# Shaping a minibinder for an NlpC/P60 surface

An arginine projects from a short helix on the target, close to a patch of phenylalanine and leucine side chains. The target is an NlpC/P60 domain-containing protein from Veronia, possibly just one domain of it, and its designed partner is an 88-residue minibinder. Every structure and effect here is predicted, and none comes from a binding measurement.

Target: MTRWYLLPVIMLFTGCVANQAVVNTAEPDQDEHFFHLPAFKHPPSANMIKARLETLFKEWKGTPYKWGGNSKRGIDCSAFTQISYKQIFSMHLPRTTRYQVSYGKRISLSEIDTGDLIFFKTRRDGYHVGIYIDENSFVHASTSKGVTISKLDSPYWTRAFWQVRRYF

Starting binder: MEIEIFEKYGSPKKASKFREENPSPSSNYLLFFANPYFKAKAEGEKISLEEAMKEYAKNLSEEDRKEFEKGFKEYIEFLKEEAKKEKQ

Modelled complex:
């Protein structure tokens, strides 16, 4: 079902990927050591993942976007996926979108399922990430709306679509 | 003719390959159309490609419709080239 008559306003340069700040000044990211943790032997069911995402969304809904943020005062897109994955899977994702997109199993769009990470290339050189729920919906920290649910098949997100990753 | 090429040579694998080799808003629109179309056809739905394209495009802006149409035409050319390689 297509629900794309709502136009999100997406900031030009804000996002989980601030290309100049992270690339030029970051120490080696300690999170990289945890990317190779083994997958769950028995990952949660799709229904359990969805229920946990719904609980997370109720807790975080409307939390404003803040580049580099990781709290209820403001959070960026990769911090939101990081907190979410810790709660849902007891898994530590890398801190930045750039590193989150580099690991996990690449999944074709046709095989996307609940809990998968969806990556986008926003205007110019911004990267963005969210978590797939179902029915073309995903939860993310939007630069304009804070933590919200958006439709993957809306024009904006269709245009920005980059790839899907499964860590579990 | 384009319809026949899409139906005869198109597939979810071909759509994914096309998009991976030609990443753009146009190929994204093609991929987002093709995946549910082939899933519906595999599940036995009797919708024609023409009807499916009209339904997909009906609420798109003029700009987004042009992107979809561009992606569809480019995919048809991609399928023609893939078909030539399979015959050689």
């Amino acid at each position: 079902m297509t629900r794309w008559y709502l136009l999100p306003v997406i900031m030009l340069f804000t996002g989980c990927v601030a290309n100049q700040a992270v690339v030029n000044t970051a120490e080696p990211d300690q999170d990289e050591h945890f990317f190779h943790l083994p997958a769950f032997k028995h990952p949660p069911s799709a229904n359990m993942i969805k229920a946990r995402l719904e609980t997370l969304f109720k807790e975080w809904k409307g939390t404003p976007y803040k580049w580099g943020g990781n709290s209820k005062r403001g959070i960026d897109c990769s911090a939101f996926t990081q907190i979410s994955y810790k709660q849902i899977f007891s898994m530590h994702l890398p801190r930045t979108t750039r590193y989150q997109v580099s690991y996990g199993k690449r999944i074709s769009l046709s095989e996307i399922d609940t809990g998968d990470l969806i990556f986008f290339k926003t205007r110019r050189d911004g990267y963005h990430v969210g978590i797939y729920i179902d029915e073309n919906s995903f939860v993310h920290a939007s630069t304009s709306k804070g933590v919200t649910i958006s439709k993957l098949d809306s024009p904006y997100w269709t245009r920005a679509f980059w790839q899907v990753r499964r860590y579990f | 003719m384009e319809i026949e090429i899409f139906e005869k040579y198109g597939s979810p694998k071909k759509a994914s390959k096309f998009r991976e080799e030609n990443p753009s808003p146009s190929s994204n629109y093609l991929l987002f159309f093709a995946n549910p179309y082939f899933k519906a056809k595999a599940e036995g739905e009797k919708i024609s490609l023409e009807e499916a394209m009209k339904e997909y495009a009906k609420n798109l802006s003029e700009e987004d419709r042009k992107e979809f149409e561009k992606g569809f035409k480019e995919y048809i050319e991609f399928l023609k080239e893939e078909a030539k390689k399979e015959k050689q």

That arginine is the target's Arg159, and the neighboring patch includes Leu109, Leu152 and Phe161. The binder faces them mainly with its third helix. All substitutions are in the binder, and each variant is compared with the baseline, the best design so far.

## Around the target's Phe161 and Arg159

Does Arg19Trp/Asn28Tyr make the binder stickier in the prediction? Arg19, in the second helix, lies against the target's Phe161 and hydrogen-bonds to the backbone of Phe161 and Trp162, though it sits near the like-charged Arg106. Asn28, in the third helix, bonds to the backbone of Thr158, Arg159 and Phe161.

Result: No, it is predicted to be far less sticky. No reliable bound arrangement emerges. Bulky rings probably cannot reproduce these backbone bonds, though the two substitutions cannot be judged separately.

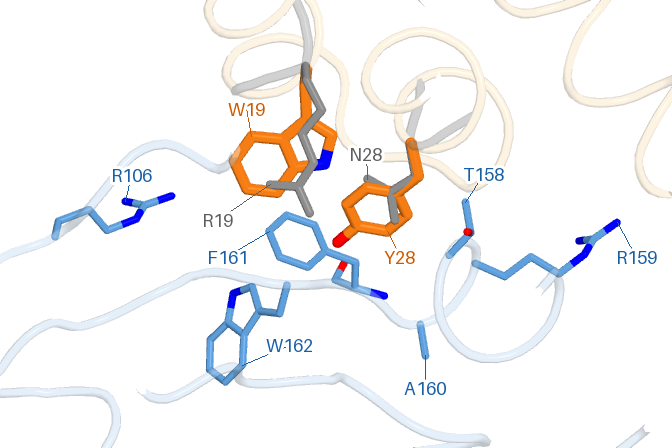
Arg19Trp/Asn28Tyr near Arg106 and Thr158 through Trp162, with old side chains gray, new ones orange and target residues blue. Each close-up shows one of several predicted models, with close polar atoms joined by dashes; a bond that most other predictions lack is treated as absent in the text.

Is Phe32His/Asp64Tyr expected to bind more strongly or more weakly than the baseline? Phe32, in the third helix, nestles among the target's Leu109, Leu152, Asp153, Thr158 and Phe161. Asp64, in the fifth, forms a salt bridge with Arg159.

Result: Much more weakly, by prediction, and its placement is uncertain. Putting polar histidine into a largely oily patch and removing a charge pair could each contribute.

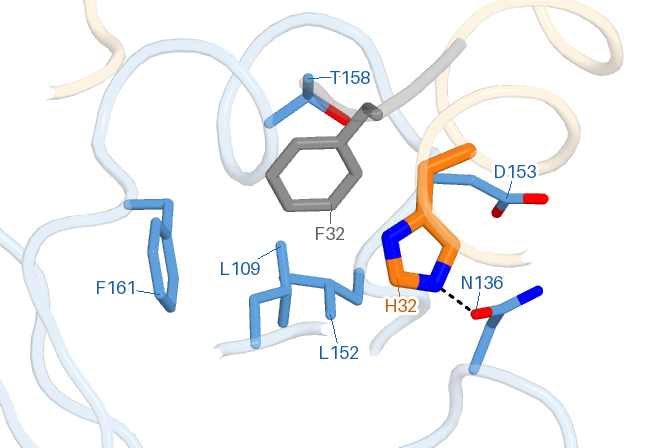
Phe32His among the target's Leu109, Leu152, Asp153, Thr158 and Phe161.

Does Arg19Asp/Pro25Asn reduce predicted affinity? Arg19 reaches the target's backbone at Phe161 and Trp162, while Pro25, in the third helix, rests against Arg159.

Result: Yes, predicted affinity falls sharply. Asp19 only grazes Phe161, and Asn25 hardly meets Arg159. Aspartate removes the like-charge pairing with Arg106, but it is short and cannot donate arginine's hydrogen bonds, which may matter more.

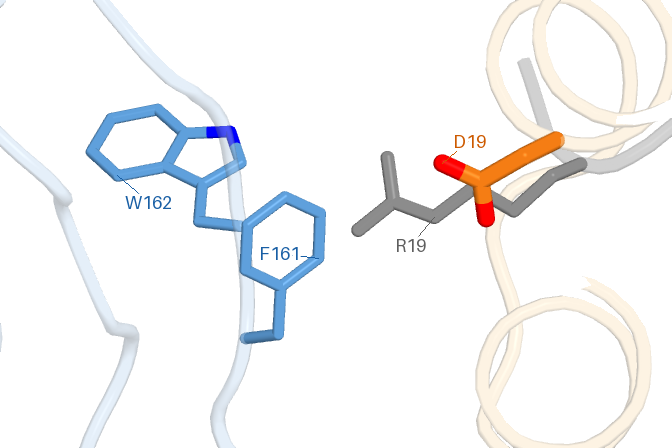
Arg19Asp beside the target's Phe161 and Trp162.

Would Pro25Tyr/Phe32Asn be expected to bind less well than the baseline? Pro25 touches the target's Arg159, and Phe32 covers the patch around Leu152.

Result: Yes, far less well in the prediction, with no dependable binding geometry. Small, polar asparagine probably leaves the patch poorly covered, and tyrosine may crowd the space that proline occupies.

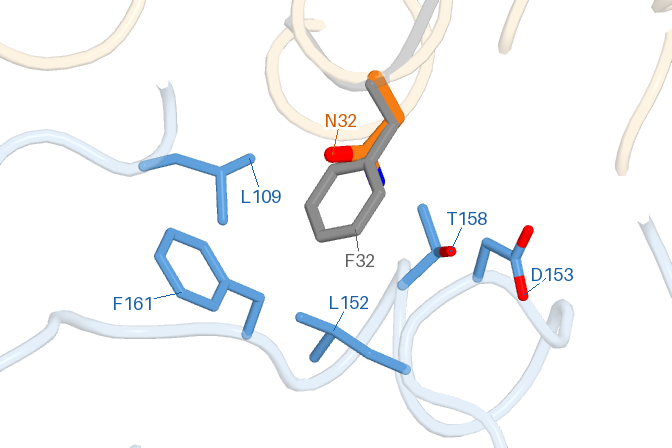
Phe32Asn with the target's Leu109, Leu152, Asp153, Thr158 and Phe161.

What does Tyr29Ala/Phe32His do to modelled binding? Tyr29 leans on the target's Thr158 and Arg159, a helical turn from Phe32 and its oily surroundings.

Result: It greatly weakens modelled binding, and the binder finds no convincing position. Alanine removes one ring and histidine makes the other polar, so lost nonpolar packing is a plausible cause.

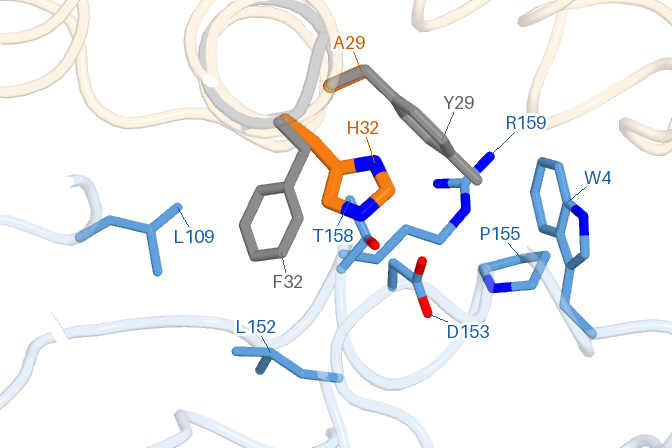
Tyr29Ala/Phe32His near the target's Leu109, Leu152, Pro155, Thr158 and Arg159.

## The flanks at Leu109, Ser110 and the target's helix

Does Asn35His/Glu67Thr make the binder stickier in the prediction? Asn35, further along the third helix, touches the target's Ser110. Glu67, in the fifth helix, just brushes Arg159.

Result: No, it is predicted to be less sticky. His35 still meets Ser110, and Thr67 hydrogen-bonds to Arg159. The binder's Tyr29 also bonds to the backbone of the target's Pro155, and its Leu60 settles against that proline. These added contacts do not explain the decline.

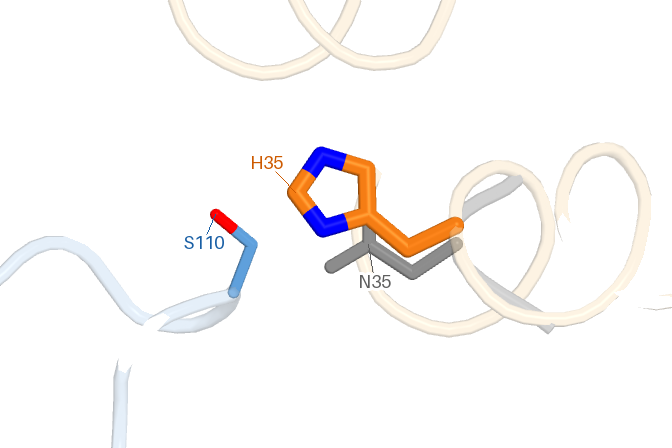
Asn35His beside the target's Ser110.

Which better describes Glu20Gln/Leu31Met, a stronger or a weaker predicted binder? Glu20, in the second helix, has only marginal contact with the target's Arg106. Leu31, in the third, sits against Leu109.

Result: A weaker predicted binder. Gln20 remains marginal, while Met31 reaches both Leu109 and Phe161, and the binder's Arg19 loses its packing against Phe161. Methionine may be competing with Arg19 for space, and losing a negative charge near Arg106 could also cost something.

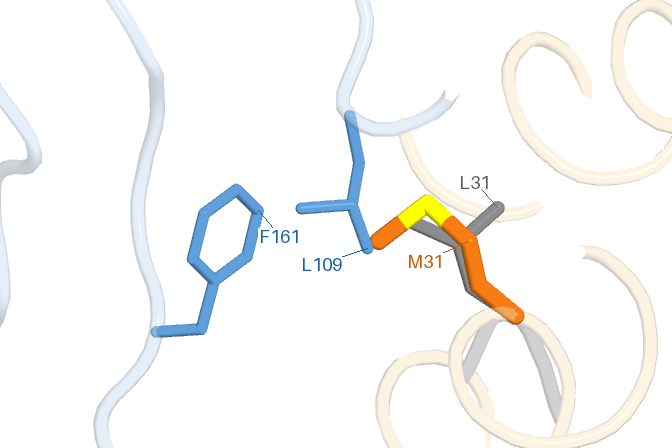
Leu31Met with the target's Leu109 and Phe161.

Does Tyr29Gln/Leu60Ile reduce computed affinity? Tyr29 rests on the target's Thr158 and Arg159, whereas Leu60, in a loop, makes no consistent contact.

Result: Yes, computed affinity drops steeply, and no trustworthy complex forms in the model. Flexible, polar glutamine is probably a poor replacement for a flat ring, although isoleucine may share the blame.

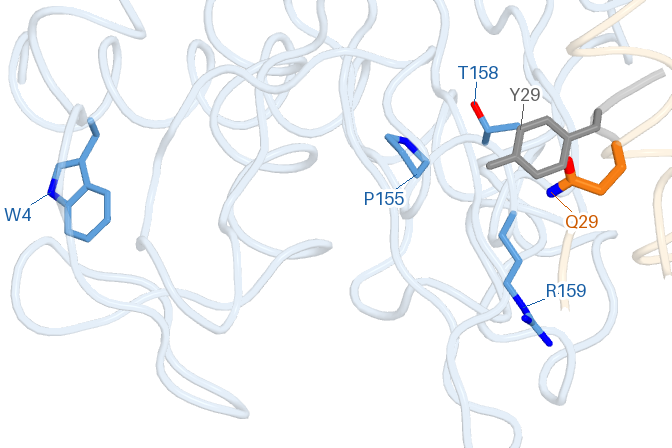
Tyr29Gln near the target's Pro155, Thr158 and Arg159.

Would Asn35Leu/Glu67Tyr be expected to bind less well than the baseline? Asn35 contacts the target's Ser110, and Glu67 lies at the fringe of Arg159.

Result: No, it is predicted to bind better. Leu35 reaches Leu109 as well as Ser110, and Tyr67 lies against Arg159. Leucine plausibly extends the nonpolar face of the helix, while a ring can cover part of arginine's side chain. Either may supply the gain, and both are carried into the new baseline.

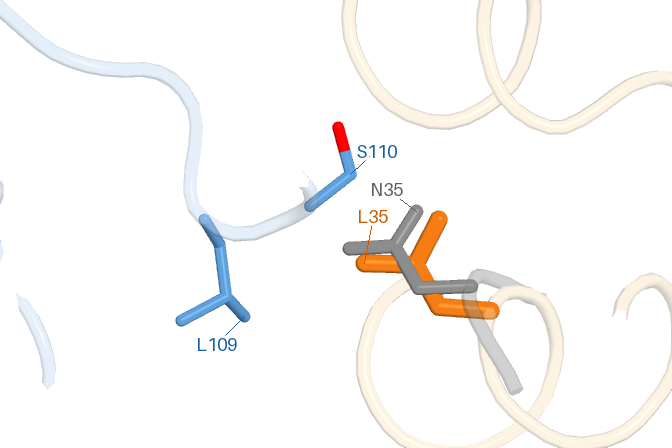
Asn35Leu with the target's Leu109 and Ser110.

## Along the binder's third helix

What does Leu31Ala/Phe32Tyr do to predicted binding? Leu31 contacts the target's Leu109, as does Phe32, which also spans the patch from Leu152 to Phe161.

Result: It weakens predicted binding severely. Ala31 scarcely reaches Leu109, Tyr32 loses Phe161, and the binder shifts. Its Ser16 gains a hydrogen bond to Ser110, but Arg19 loses its bond to the Phe161 backbone, Asn28 loses its bond to the Arg159 backbone, and Tyr29 no longer packs against Arg159. A gap at position 31, an added hydroxyl at 32, or both may unseat the helix.

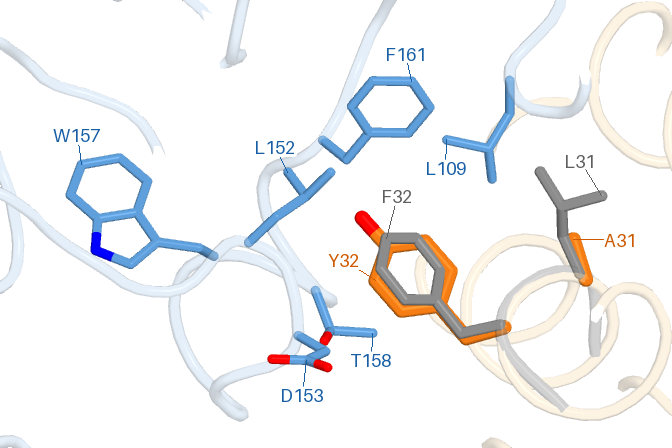
Leu31Ala/Phe32Tyr near the target's Leu109, Leu152, Asp153, Thr158 and Phe161.

Does Asn28Val/Leu31Lys make the binder stickier in the prediction? Asn28 bonds to the target's backbone at Thr158, Arg159 and Phe161, and Leu31 covers Leu109.

Result: No, it is predicted to be much less sticky, and its position cannot be assigned with confidence. Valine's side chain cannot hydrogen-bond, and lysine brings a charge to a nonpolar contact. Either could be damaging.

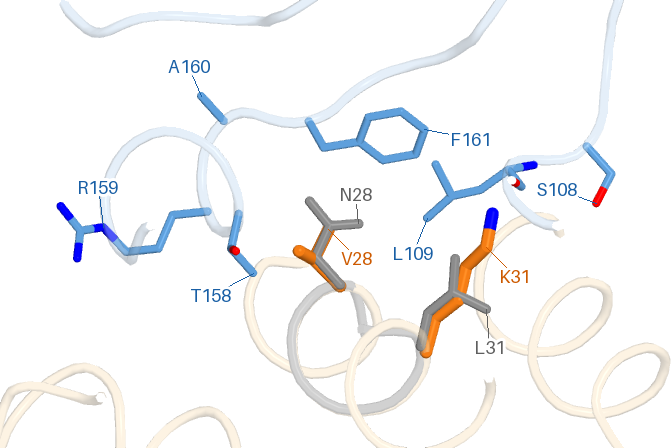
Asn28Val/Leu31Lys near the target's Leu109, Thr158, Arg159 and Phe161.

Is Tyr29Phe/Pro36Arg a stronger or a weaker binder than the baseline in the model? Tyr29 lies on the target's Thr158 and Arg159, while Pro36 has no lasting contact.

Result: A stronger one in the model. Phe29 keeps those contacts and adds Pro155, and Arg36 forms a salt bridge with Asp153. The binder's Leu60 now meets Pro155, though Tyr67 stops packing against Arg159. A more nonpolar surface around Pro155 and the new charge pair are both plausible causes. Both substitutions join the baseline.

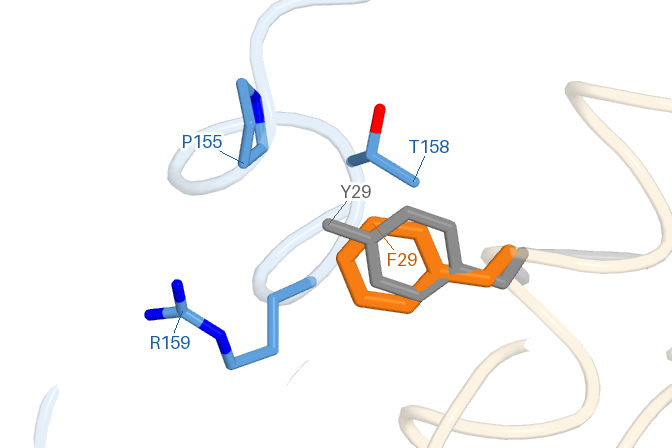
Tyr29Phe with the target's Pro155, Thr158 and Arg159.

## The target's helix and the leucine patch

Does Pro25Val/Asp64Met reduce predicted affinity? Both original residues engage the target's Arg159, Pro25 by packing and Asp64 through a salt bridge.

Result: Yes, predicted affinity decreases. Val25 still touches Arg159, Met64 meets Pro155 instead, and the binder's Glu63 takes over the salt bridge. That replacement may be less favorable, or valine may suit this end of the helix less well than proline.

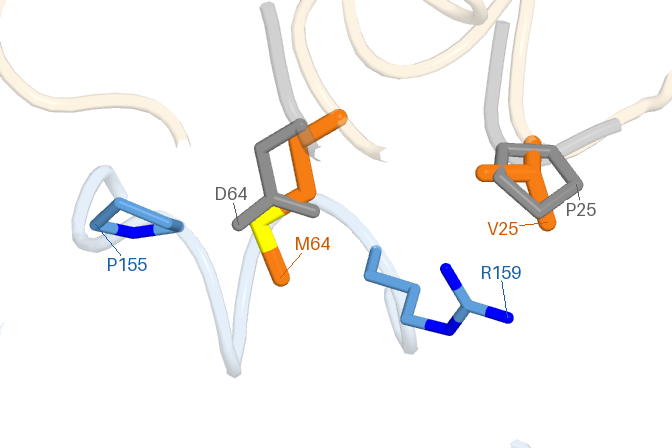
Pro25Val/Asp64Met with the target's Pro155 and Arg159.

Would Lys14Met/Phe32Met be expected to bind less well than the baseline? Lys14, in the second helix, has no regular target contact, while Phe32 fills the patch bounded by Leu109, Leu152 and Phe161.

Result: No, it is predicted to bind about as well, and the baseline is unchanged. Met14 makes no steady contact either. Met32 keeps Leu152, Asp153 and Thr158 but loses Leu109 and Phe161. The binder's Ser16 gains a hydrogen bond to Ser110, while Arg36 loses its salt bridge. This suggests that a sizeable nonpolar side chain can serve at position 32 without being aromatic.

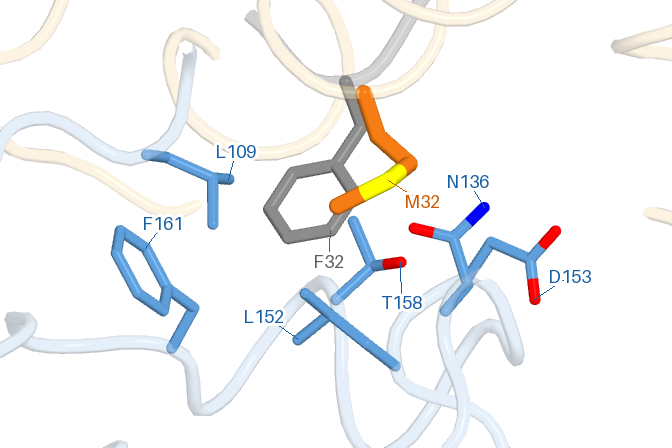
Phe32Met among the target's Leu109, Leu152, Asp153, Thr158 and Phe161.

What does Leu35Lys/Leu60Ala do to computed binding? Leu35 lies against the target's Leu109 and Ser110, and Leu60 against Pro155.

Result: It weakens computed binding greatly. Lys35 retains only Leu109, and Ala60 makes no consistent contact. A charge beside Leu109 and less cover over Pro155 probably erode the nonpolar edges of the interface.

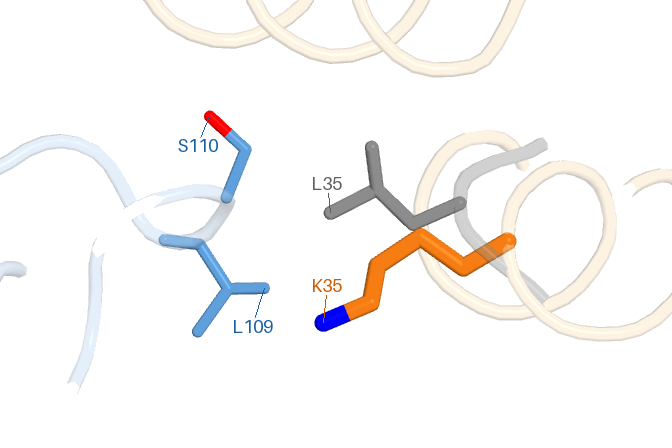
Leu35Lys beside the target's Leu109 and Ser110.

## What this target wants

The best design carries Tyr29Phe/Asn35Leu/Pro36Arg/Glu67Tyr. It is predicted to bind far better than the starting binder, with a confidently modelled interface.

Final binder: MEIEIFEKYGSPKKASKFREENPSPSSNFLLFFALRYFKAKAEGEKISLEEAMKEYAKNLSEEDRKYFEKGFKEYIEFLKEEAKKEKQ

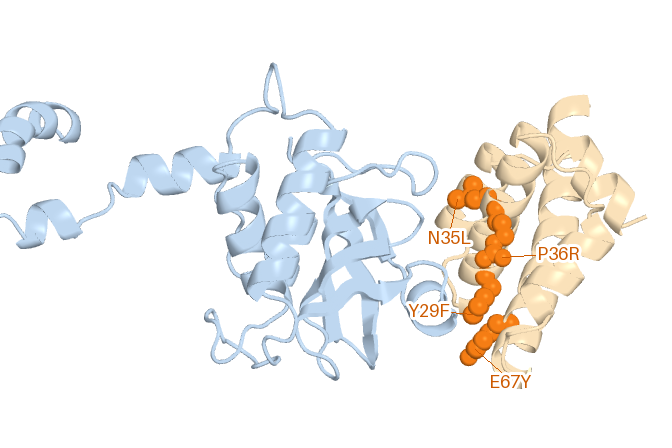
The final complex, with the target pale blue, the binder pale orange and side chains that differ from the start as orange spheres.

Because substitutions come in pairs, preferences at single positions are inferences. The predictions favor hydrogen-bond donors that reach the target's backbone from Thr158 to Trp162, supplied by the binder's Arg19 and Asn28. Beside them, they favor a nonpolar face: phenylalanine at 32 over the Leu152 patch, with methionine apparently tolerated, leucines at 31 and 35 against Leu109, and Phe29 with Leu60 around Pro155.

At the rim, the favored design keeps Pro25 and Asp64 against the target's Arg159 and pairs Arg36 with Asp153. Tyr67 is retained, but makes no steady contact in the final complex.

The predictions argue against replacing Arg19 or Asn28, against histidine, asparagine or tyrosine at 32, and against losing the ring at 29. They also disfavor shrinking the leucines at 31 and 60 to alanine or placing lysine beside the target's Leu109.